Engineer: The target is a phage tail assembly protein from Pseudomonadota.

Target sequence: MSTVPLSKPITAHGEETAELNFREPTTEDVMQIGVPQLLIPSADGESVGVEVRTKVVGQYIARLAAIPMSSVKQLSIKDFNACTGVVMGFFNGGAE

Starting antibody Fv: VH: EVQLVESGGGLVQPGGSLRLSCAASGYTLSDYDLHWVRQAPGKGLEWIGGIWFEEGFTIFSPKFKGRFTISADTSKNTAYLQMNSLRAEDTAVYYCARGVGLVVLDYWGQGTLVTVSS VL: DIQMTQSPSSLSASVGDRVTITCRASSSIISWLLHWYQQKPGKAPKLLIYSSSFLRSGVPSRFSGSRSGTDFTLTISSLQPEDFATYYCQQFEGRPTFGQGTKVEIK

Co-folded model of the target and the binder:
């Protein structure tokens, strides 16, 4: 469980919400939503681009913080970026 | 338990070639990316290149492109680093490391020493 | 290429001290693309922190990571004897590169 305090409160489930609590994604979540990034190798074979799929990230915010997508859309860009960091961080966690 | 074991290091003359092996156990090699990193004596870490099995590509630092190649034999759960046209400055400990997510190197082998000397 | 400059290159500290190590990126990079490793002499590096602030399972809570702009910081809140090591940051924008390392020695 990871917590993101919001710099600007949002309305979720009819209540003012000033923080989001994220559960870890499950295999089922990943099968339904997909992965939040795409790796793009350069033509010269010397670099890899990372495209963050912000729409997919928004879906993970809604799912993992248990808020509707209409509430995700209320996030400031600063707060959305903080939530993006949590979501992307889950996908950087290693298995045993 | 996840384990990576490098082998194949040793003494080689300048201009020579050497193939290093990275044997993985405790997980399926092709489920994660695999990276080679080296460390010259008394120096820092230097990334060489990596293979992304799921995405199907290999990337090298420009310094090594053309001289080094990465391959794998999934039936043996083993990755390889082929090093050609070796130079004295290639003398280093060579590590393989498992990559997760966006190149988080969560498990490393113990390293194998390559010495390039006349 | 993004250059990662670690500071300091070495430091001496006593057990119990708060230690701060900084990696500065040559241009803005995204926080989840920066990771921290610990290396003891004669050993392979170990992952400590991924995505600038996430502790790897089993890493003591005295370790933390943060970002301010292009500066990424590793903090050891109360240095322990087992923490004397060299620390590296690693980024992944374009291709992985490591900082040059910070050696933490006993005073």
């Amino acid at each position: 469980m990871s917590t993101v305090p919001l710099s600007k409160p949002i309305t979720a489930h009819g209540e003012e919400t000033a923080e989001l609590n994220f559960r870890e994604p499950t295999t089922e979540d990943v099968m339904q939503i997909g992965v939040p990034q795409l790796l793009i190798p350069s033509a010269d074979g010397e670099s890899v681009g990372v495209e963050v799929r912000t729409k997919v990230v928004g879906q993970y915010i809604a799912r993992l913080a248990a808020i509707p997508m209409s509430s995700v859309k209320q996030l400031s860009i600063k707060d959305f970026n903080a939530c993006t960091g949590v979501v992307m961080g889950f996908f950087n966690g290693g298995a045993e | 338990e996840v384990q990576l074991v490098e082998s194949g290091g040793g003494l080689v003359q300048p201009g020579g070639s050497l193939r290093l092996s990275c044997a993985a156990s405790g997980y399926t090699l092709s489920d994660y990316d695999l990276h080679w990193v080296r460390q010259a004596p008394g120096k820092g870490l230097e990334w060489i290149g990596g293979i992304w099995f799921e995405e199907g590509f290999t990337i090298f630092s420009p310094k090594f492109k053309g001289r080094f190649t990465i391959s794998a034999d999934t039936s043996k759960n083993t990755a390889y680093l082929q090093m050609n046209s070796l130079r004295a400055e290639d003398t280093a400990v060579y590590y393989c490391a498992r990559g997760v997510g966006l190149v988080v190197l969560d498990y490393w082998g113990q390293g194998t020493l390559v010495t390039v000397s006349s | 290429d993004i250059q990662m400059t670690q500071s300091p290159s070495s430091l001496s500290a006593s057990v119990g001290d708060r230690v701060t190590i900084t990696c500065r990126a040559s241009s803005s990079i995204i926080s989840w693309l920066l990771h921290w490793y610990q290396q003891k002499p004669g050993k392979a590096p170990k992952l400590l922190i991924y995505s600038s602030s996430f502790l790897r399972s089993g890493v003591p809570s005295r370790f933390s990571g943060s970002r301010s702009g292009t500066d990424f910081t590793l903090t050891i809140s109360s240095l322990q004897p087992e923490d004397f090591a060299t620390y590296y940051c690693q980024q992944f924008e374009g291709r992985p590169t490591f900082g040059q390392g910070t050696k933490v020695e006993i005073k």

All structures and binding changes discussed here are computed predictions, not experimental observations.

With each chain numbered sequentially, the first round is VH V100G/V104N, in CDR-H3. V100 rests against target G93 and G94, and V104 against target N92. How does the pair fare?

Analyst: It is expected to hurt badly, so the starting design remains the incumbent. VH N104 hydrogen-bonds to the backbone of target N92, but VH G100 only grazes the target, and VH L102 loses its backbone hydrogen bond to N92. Those losses may outweigh the new bond, though the substitutions cannot be judged separately.

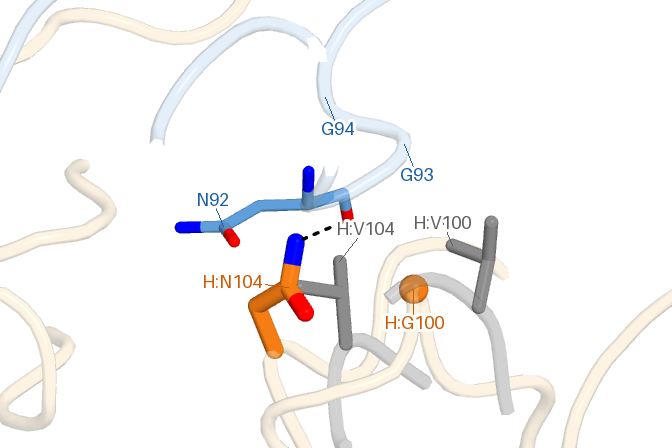
VH V100G/V104N beside target N92, G93 and G94, with old side chains gray, new ones orange and target residues blue. Only one of the repeated predictions is pictured each time, with dashes for its possible hydrogen bonds; the text goes by what most predictions agree on, which may be fewer bonds.

Engineer: In CDR-L2, VL S51 hydrogen-bonds to target N92. What does S51H do?

Analyst: That substitution is also expected to hurt greatly and is dropped. Histidine lies against target M88 and N92 without making serine's bond, and VL W32 loses its own backbone bond to N92. The ring is probably too bulky for this polar network.

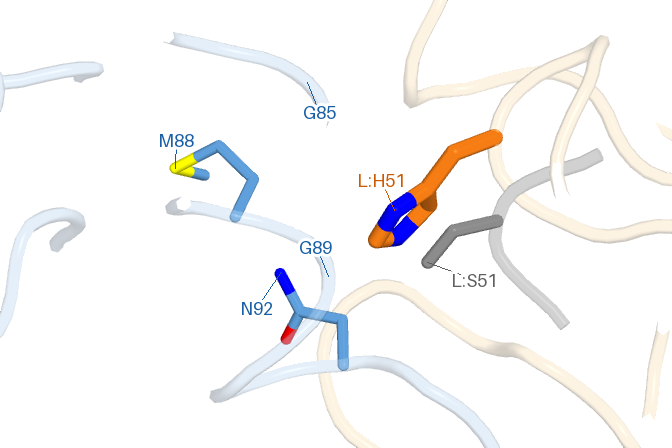
VL S51H with target G85, M88, G89 and N92.

Engineer: What about VH V104M alone, replacing the valine that touches target N92?

Analyst: Methionine is expected to hurt, so valine stays. The longer side chain reaches target G93 and G94 as well as N92, but contact with a glycine-rich tail may not repay the cost of ordering a flexible side chain.

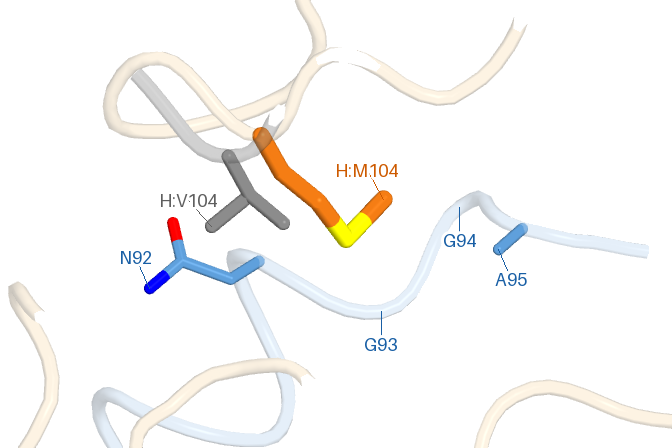
VH V104M alongside target N92 through A95.

Engineer: Next is VH E55Y/L102T. E55, in CDR-H2, touches target L39. L102, in CDR-H3, contacts target Q37 and V50 and bonds to N92 through its backbone. What is the prediction?

Analyst: Together they are expected to help, and this design becomes the incumbent. VH Y55 sits against target L39, plausibly a better partner for leucine than a charged glutamate. VH T102 gives up target Q37, keeps V50 and the backbone bond, and adds a side-chain hydrogen bond to N92. Elsewhere, VH Y32 bonds to the backbone of target A95, VL S57 bonds to target E96, and VH V100 reaches target N92. Either substitution, or both, could be responsible.

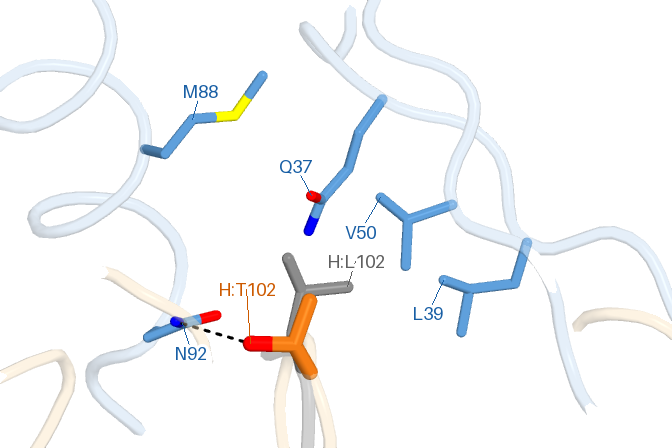
VH L102T among target Q37, L39, V50, M88 and N92.

Engineer: So VH T102 now touches target V50 and bonds to N92. How does T102Y compare?

Analyst: It is expected to hurt severely, and threonine is kept. Tyrosine bonds to target Q37 and spreads over L39, V50, M88 and N92. However, the side-chain bond to N92 disappears, as do the bonds from VH Y32 and R98 to the backbone of target A95. The large ring seems to gain its contacts by displacing the target's tail.

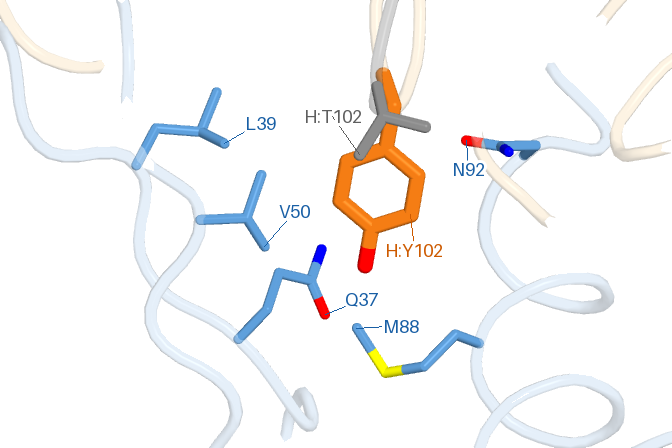
VH T102Y with target Q37, L39, V50, M88 and N92.

Engineer: VH F57, in CDR-H2, lies against target L39, P41 and V48, while VH V104 still meets target N92. What happens with F57I/V104Y?

Analyst: The pair is expected to hurt badly and is set aside. The complex cannot be modelled with confidence, so there are no new contacts to interpret. Losing an aromatic ring on a hydrophobic patch and crowding target N92 are both possible causes.

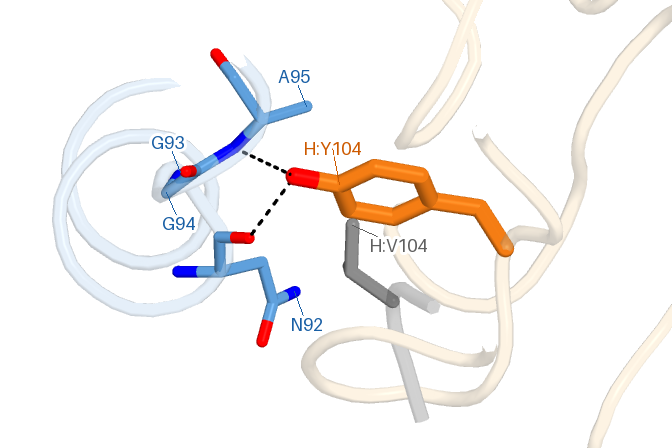
VH V104Y near target N92 through A95.

Engineer: And VH V104T with VL G94Q? The valine contacts target N92, and the glycine, in CDR-L3, shares a backbone hydrogen bond with target V48.

Analyst: This round is expected to make little difference, leaving the incumbent in place. VH T104 keeps the contact with target N92 and bonds to its backbone, while VL S51 gains contact with target G89. VL Q94 preserves the bond to target V48, which needs no particular side chain. The contacts do not explain why the additions bring no gain.

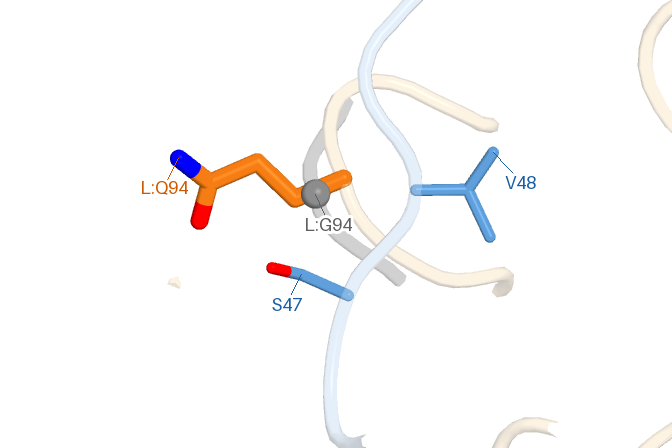
VL G94Q next to target S47 and V48.

Engineer: VH Y55E/V103L restores glutamate where tyrosine touches target L39, and changes a CDR-H3 valine with no steady target contact. How does that go?

Analyst: It is expected to hurt, so neither substitution is adopted. VH E55 only brushes target L39, and VH L103 makes no lasting contact. That fits a preference for tyrosine beside the leucine, although position 103 could also affect the loop's shape.

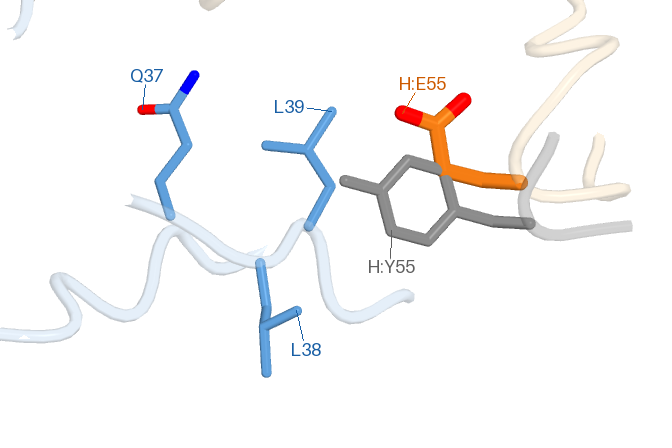
VH Y55E beside target Q37, L38 and L39.

Engineer: What of VH F57V with VL F54E? The first phenylalanine covers target L39, P41 and V48. The second, in CDR-L2, covers V86, G89 and F90 on the target's helix.

Analyst: Replacing both is expected to hurt a great deal, and the incumbent stands. No reliable binding arrangement emerges. My inference is that shrinking one hydrophobic side chain and putting a charge in place of the other leaves both patches poorly covered.

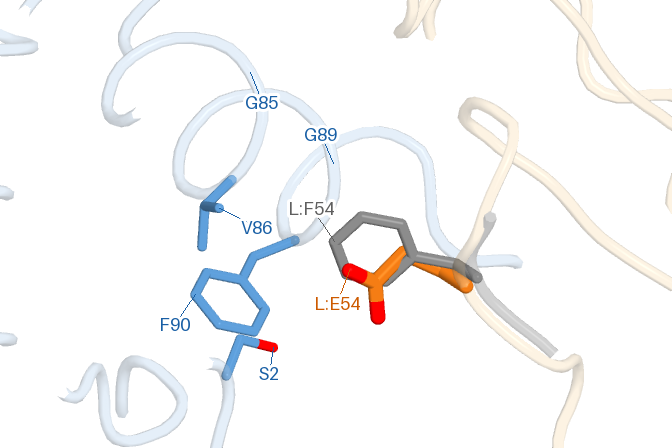
VL F54E with target G85, V86, G89 and F90.

Engineer: Next comes VH Y55N with VL W32Y. Y55 touches target L39. W32, in CDR-L1, spans target V52, T84, G85 and M88, and its backbone bonds to N92. What follows?

Analyst: The combination is expected to hurt and is not kept. VH N55 has no steady contact. VL Y32 retains the backbone bond, but its ring meets only target M88. Both positions cover less of the target, which likely accounts for the decline.

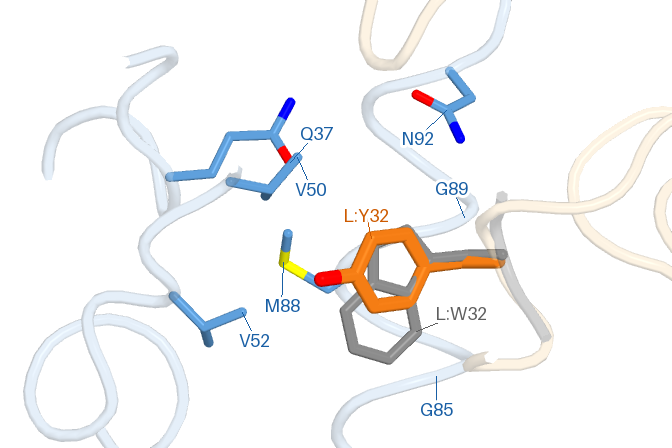
VL W32Y near target V52, G85, M88 and N92.

Engineer: In CDR-H1, VH Y32 bonds to the backbone of target A95. In CDR-H2, VH I59 lies along target P41 and G45 through V48. What about Y32S/I59T?

Analyst: This too is expected to hurt, so both residues stay as they are. VH T59 bonds to the backbone of target G45 and E46, but packs only against E46. VH S32 loses touch with the target, and the bonds from VH R98 to target A95 and VL S57 to target E96 also go. The new bonds apparently cannot make up for reduced packing and a looser tail.

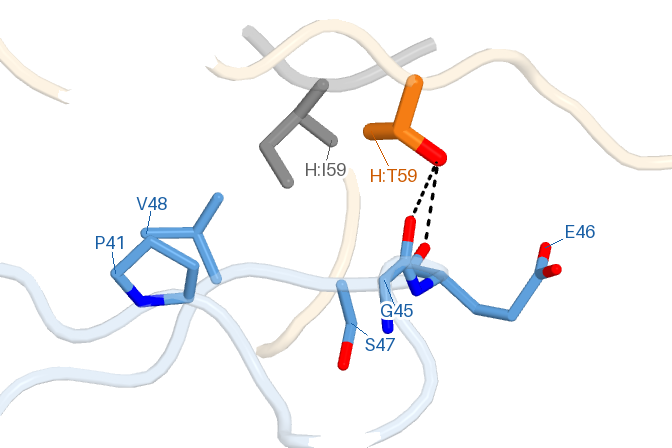
VH I59T beside target P41 and G45 through V48.

Engineer: VH W52, in CDR-H2, contacts target L39 and V48 in the incumbent. How does W52Y do?

Analyst: The smaller ring is expected to hurt, and tryptophan remains. Tyrosine touches the same residues, so the contacts offer no clear explanation. Tryptophan may simply fill the space better.

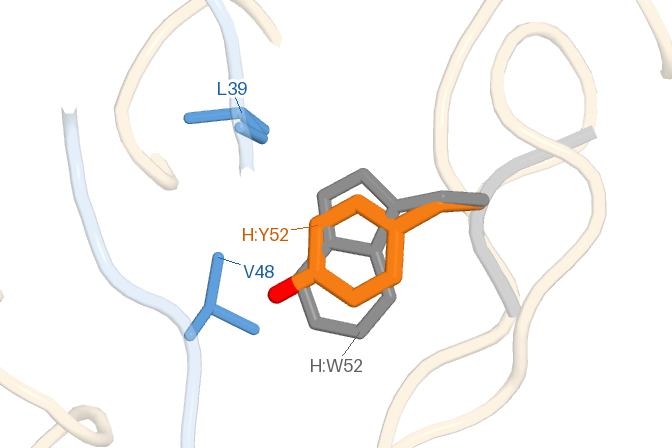
VH W52Y with target L39 and V48.

Engineer: Now VL I30G/G94Q. I30, in CDR-L1, has no steady target contact, and G94 has its backbone bond to target V48. What is the outcome?

Analyst: The pair is expected to help, and both enter the incumbent. VL G30 makes no steady contact either, VL Q94 keeps the backbone bond, and VL S57 loses its bond to target E96. None of that explains the gain. A change in loop shape or flexibility is possible, but neither substitution is tested alone.

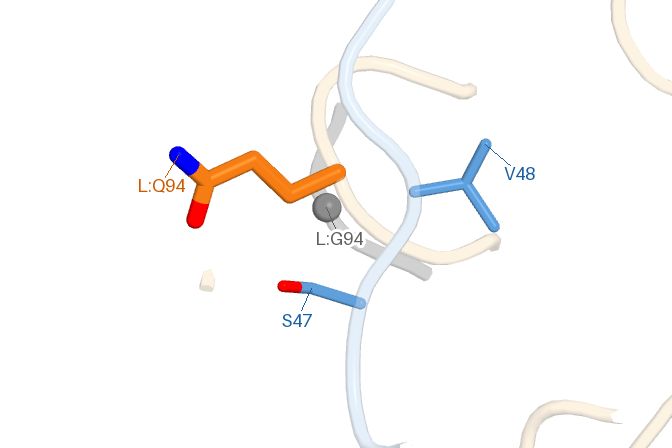
VL G94Q alongside target S47 and V48.

Engineer: That leaves VL S57, in CDR-L2, just grazing target E96. What does S57T change?

Analyst: It is expected neither to help nor to hurt appreciably, so serine stays. Threonine also only skims target E96, suggesting that its extra methyl group has little to engage.

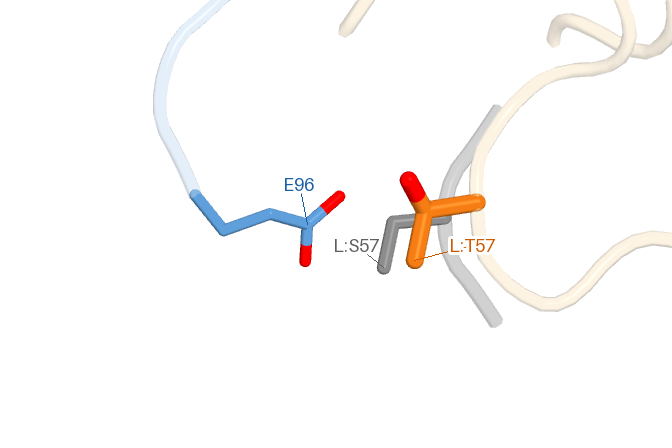
VL S57T near target E96.

Engineer: How about VH V104T by itself on this incumbent, where valine still rests against target N92?

Analyst: Here it is expected to help, and it is carried forward. Threonine holds that contact and bonds to the backbone of target N92. VL S51 gains packing and a hydrogen bond with target G89, while VL R95 stops packing against target E46. Threonine probably suits the site by adding a hydroxyl at about valine's size. Its earlier pairing with VL G94Q is neutral, though, so the benefit may depend on the surrounding sequence.

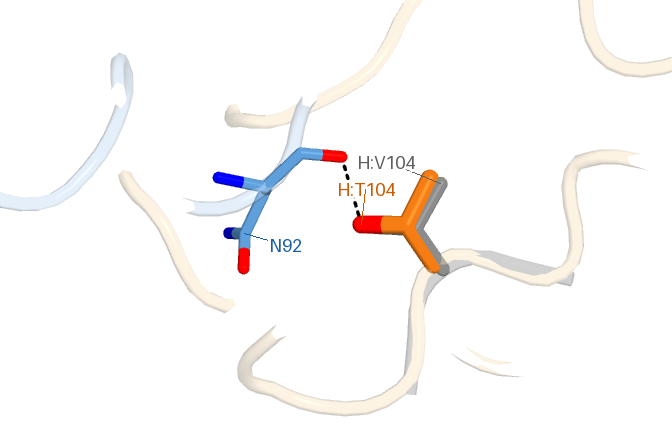
VH V104T beside target N92.

Engineer: Which design is best overall?

Analyst: The one carrying VH E55Y/L102T/V104T and VL I30G/G94Q. Relative to the start, these substitutions together are expected to help greatly.

Final sequence: VH: EVQLVESGGGLVQPGGSLRLSCAASGYTLSDYDLHWVRQAPGKGLEWIGGIWFEYGFTIFSPKFKGRFTISADTSKNTAYLQMNSLRAEDTAVYYCARGVGTVTLDYWGQGTLVTVSS VL: DIQMTQSPSSLSASVGDRVTITCRASSSIGSWLLHWYQQKPGKAPKLLIYSSSFLRSGVPSRFSGSRSGTDFTLTISSLQPEDFATYYCQQFEQRPTFGQGTKVEIK

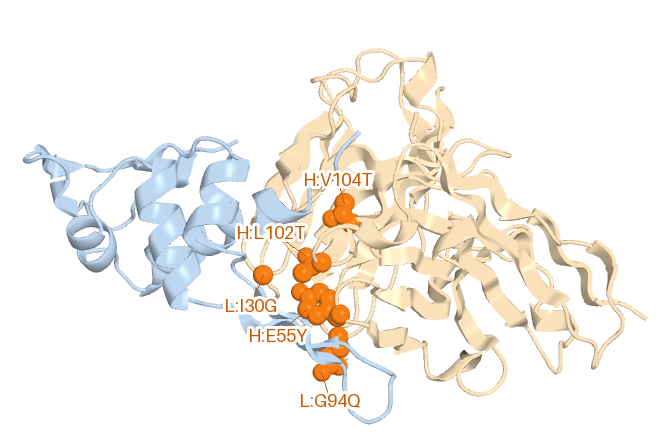
The whole final complex, with the target pale blue, the binder pale orange and side chains that differ from the start as orange spheres.

Engineer: What does this target want from a binder?

Analyst: The predictions favor small hydrogen-bonding side chains around target N92: threonine at VH 102 and 104, and serine at VL 51. Farther along the target's tail, they favor keeping VH V100 against G93 and G94, and VH Y32 and R98 bonded to the backbone of A95.

On hydrophobic surfaces they favor large, mostly aromatic side chains. VH W52, Y55, F57 and I59 cover the patch formed by target L39, P41 and V48, while VL W32 and F54 cover the target's helix. Much of that evidence comes from paired substitutions, so individual contributions are uncertain.

The predictions argue against adding bulk near target N92, and against smaller or more polar replacements on those patches, even when they offer new contacts.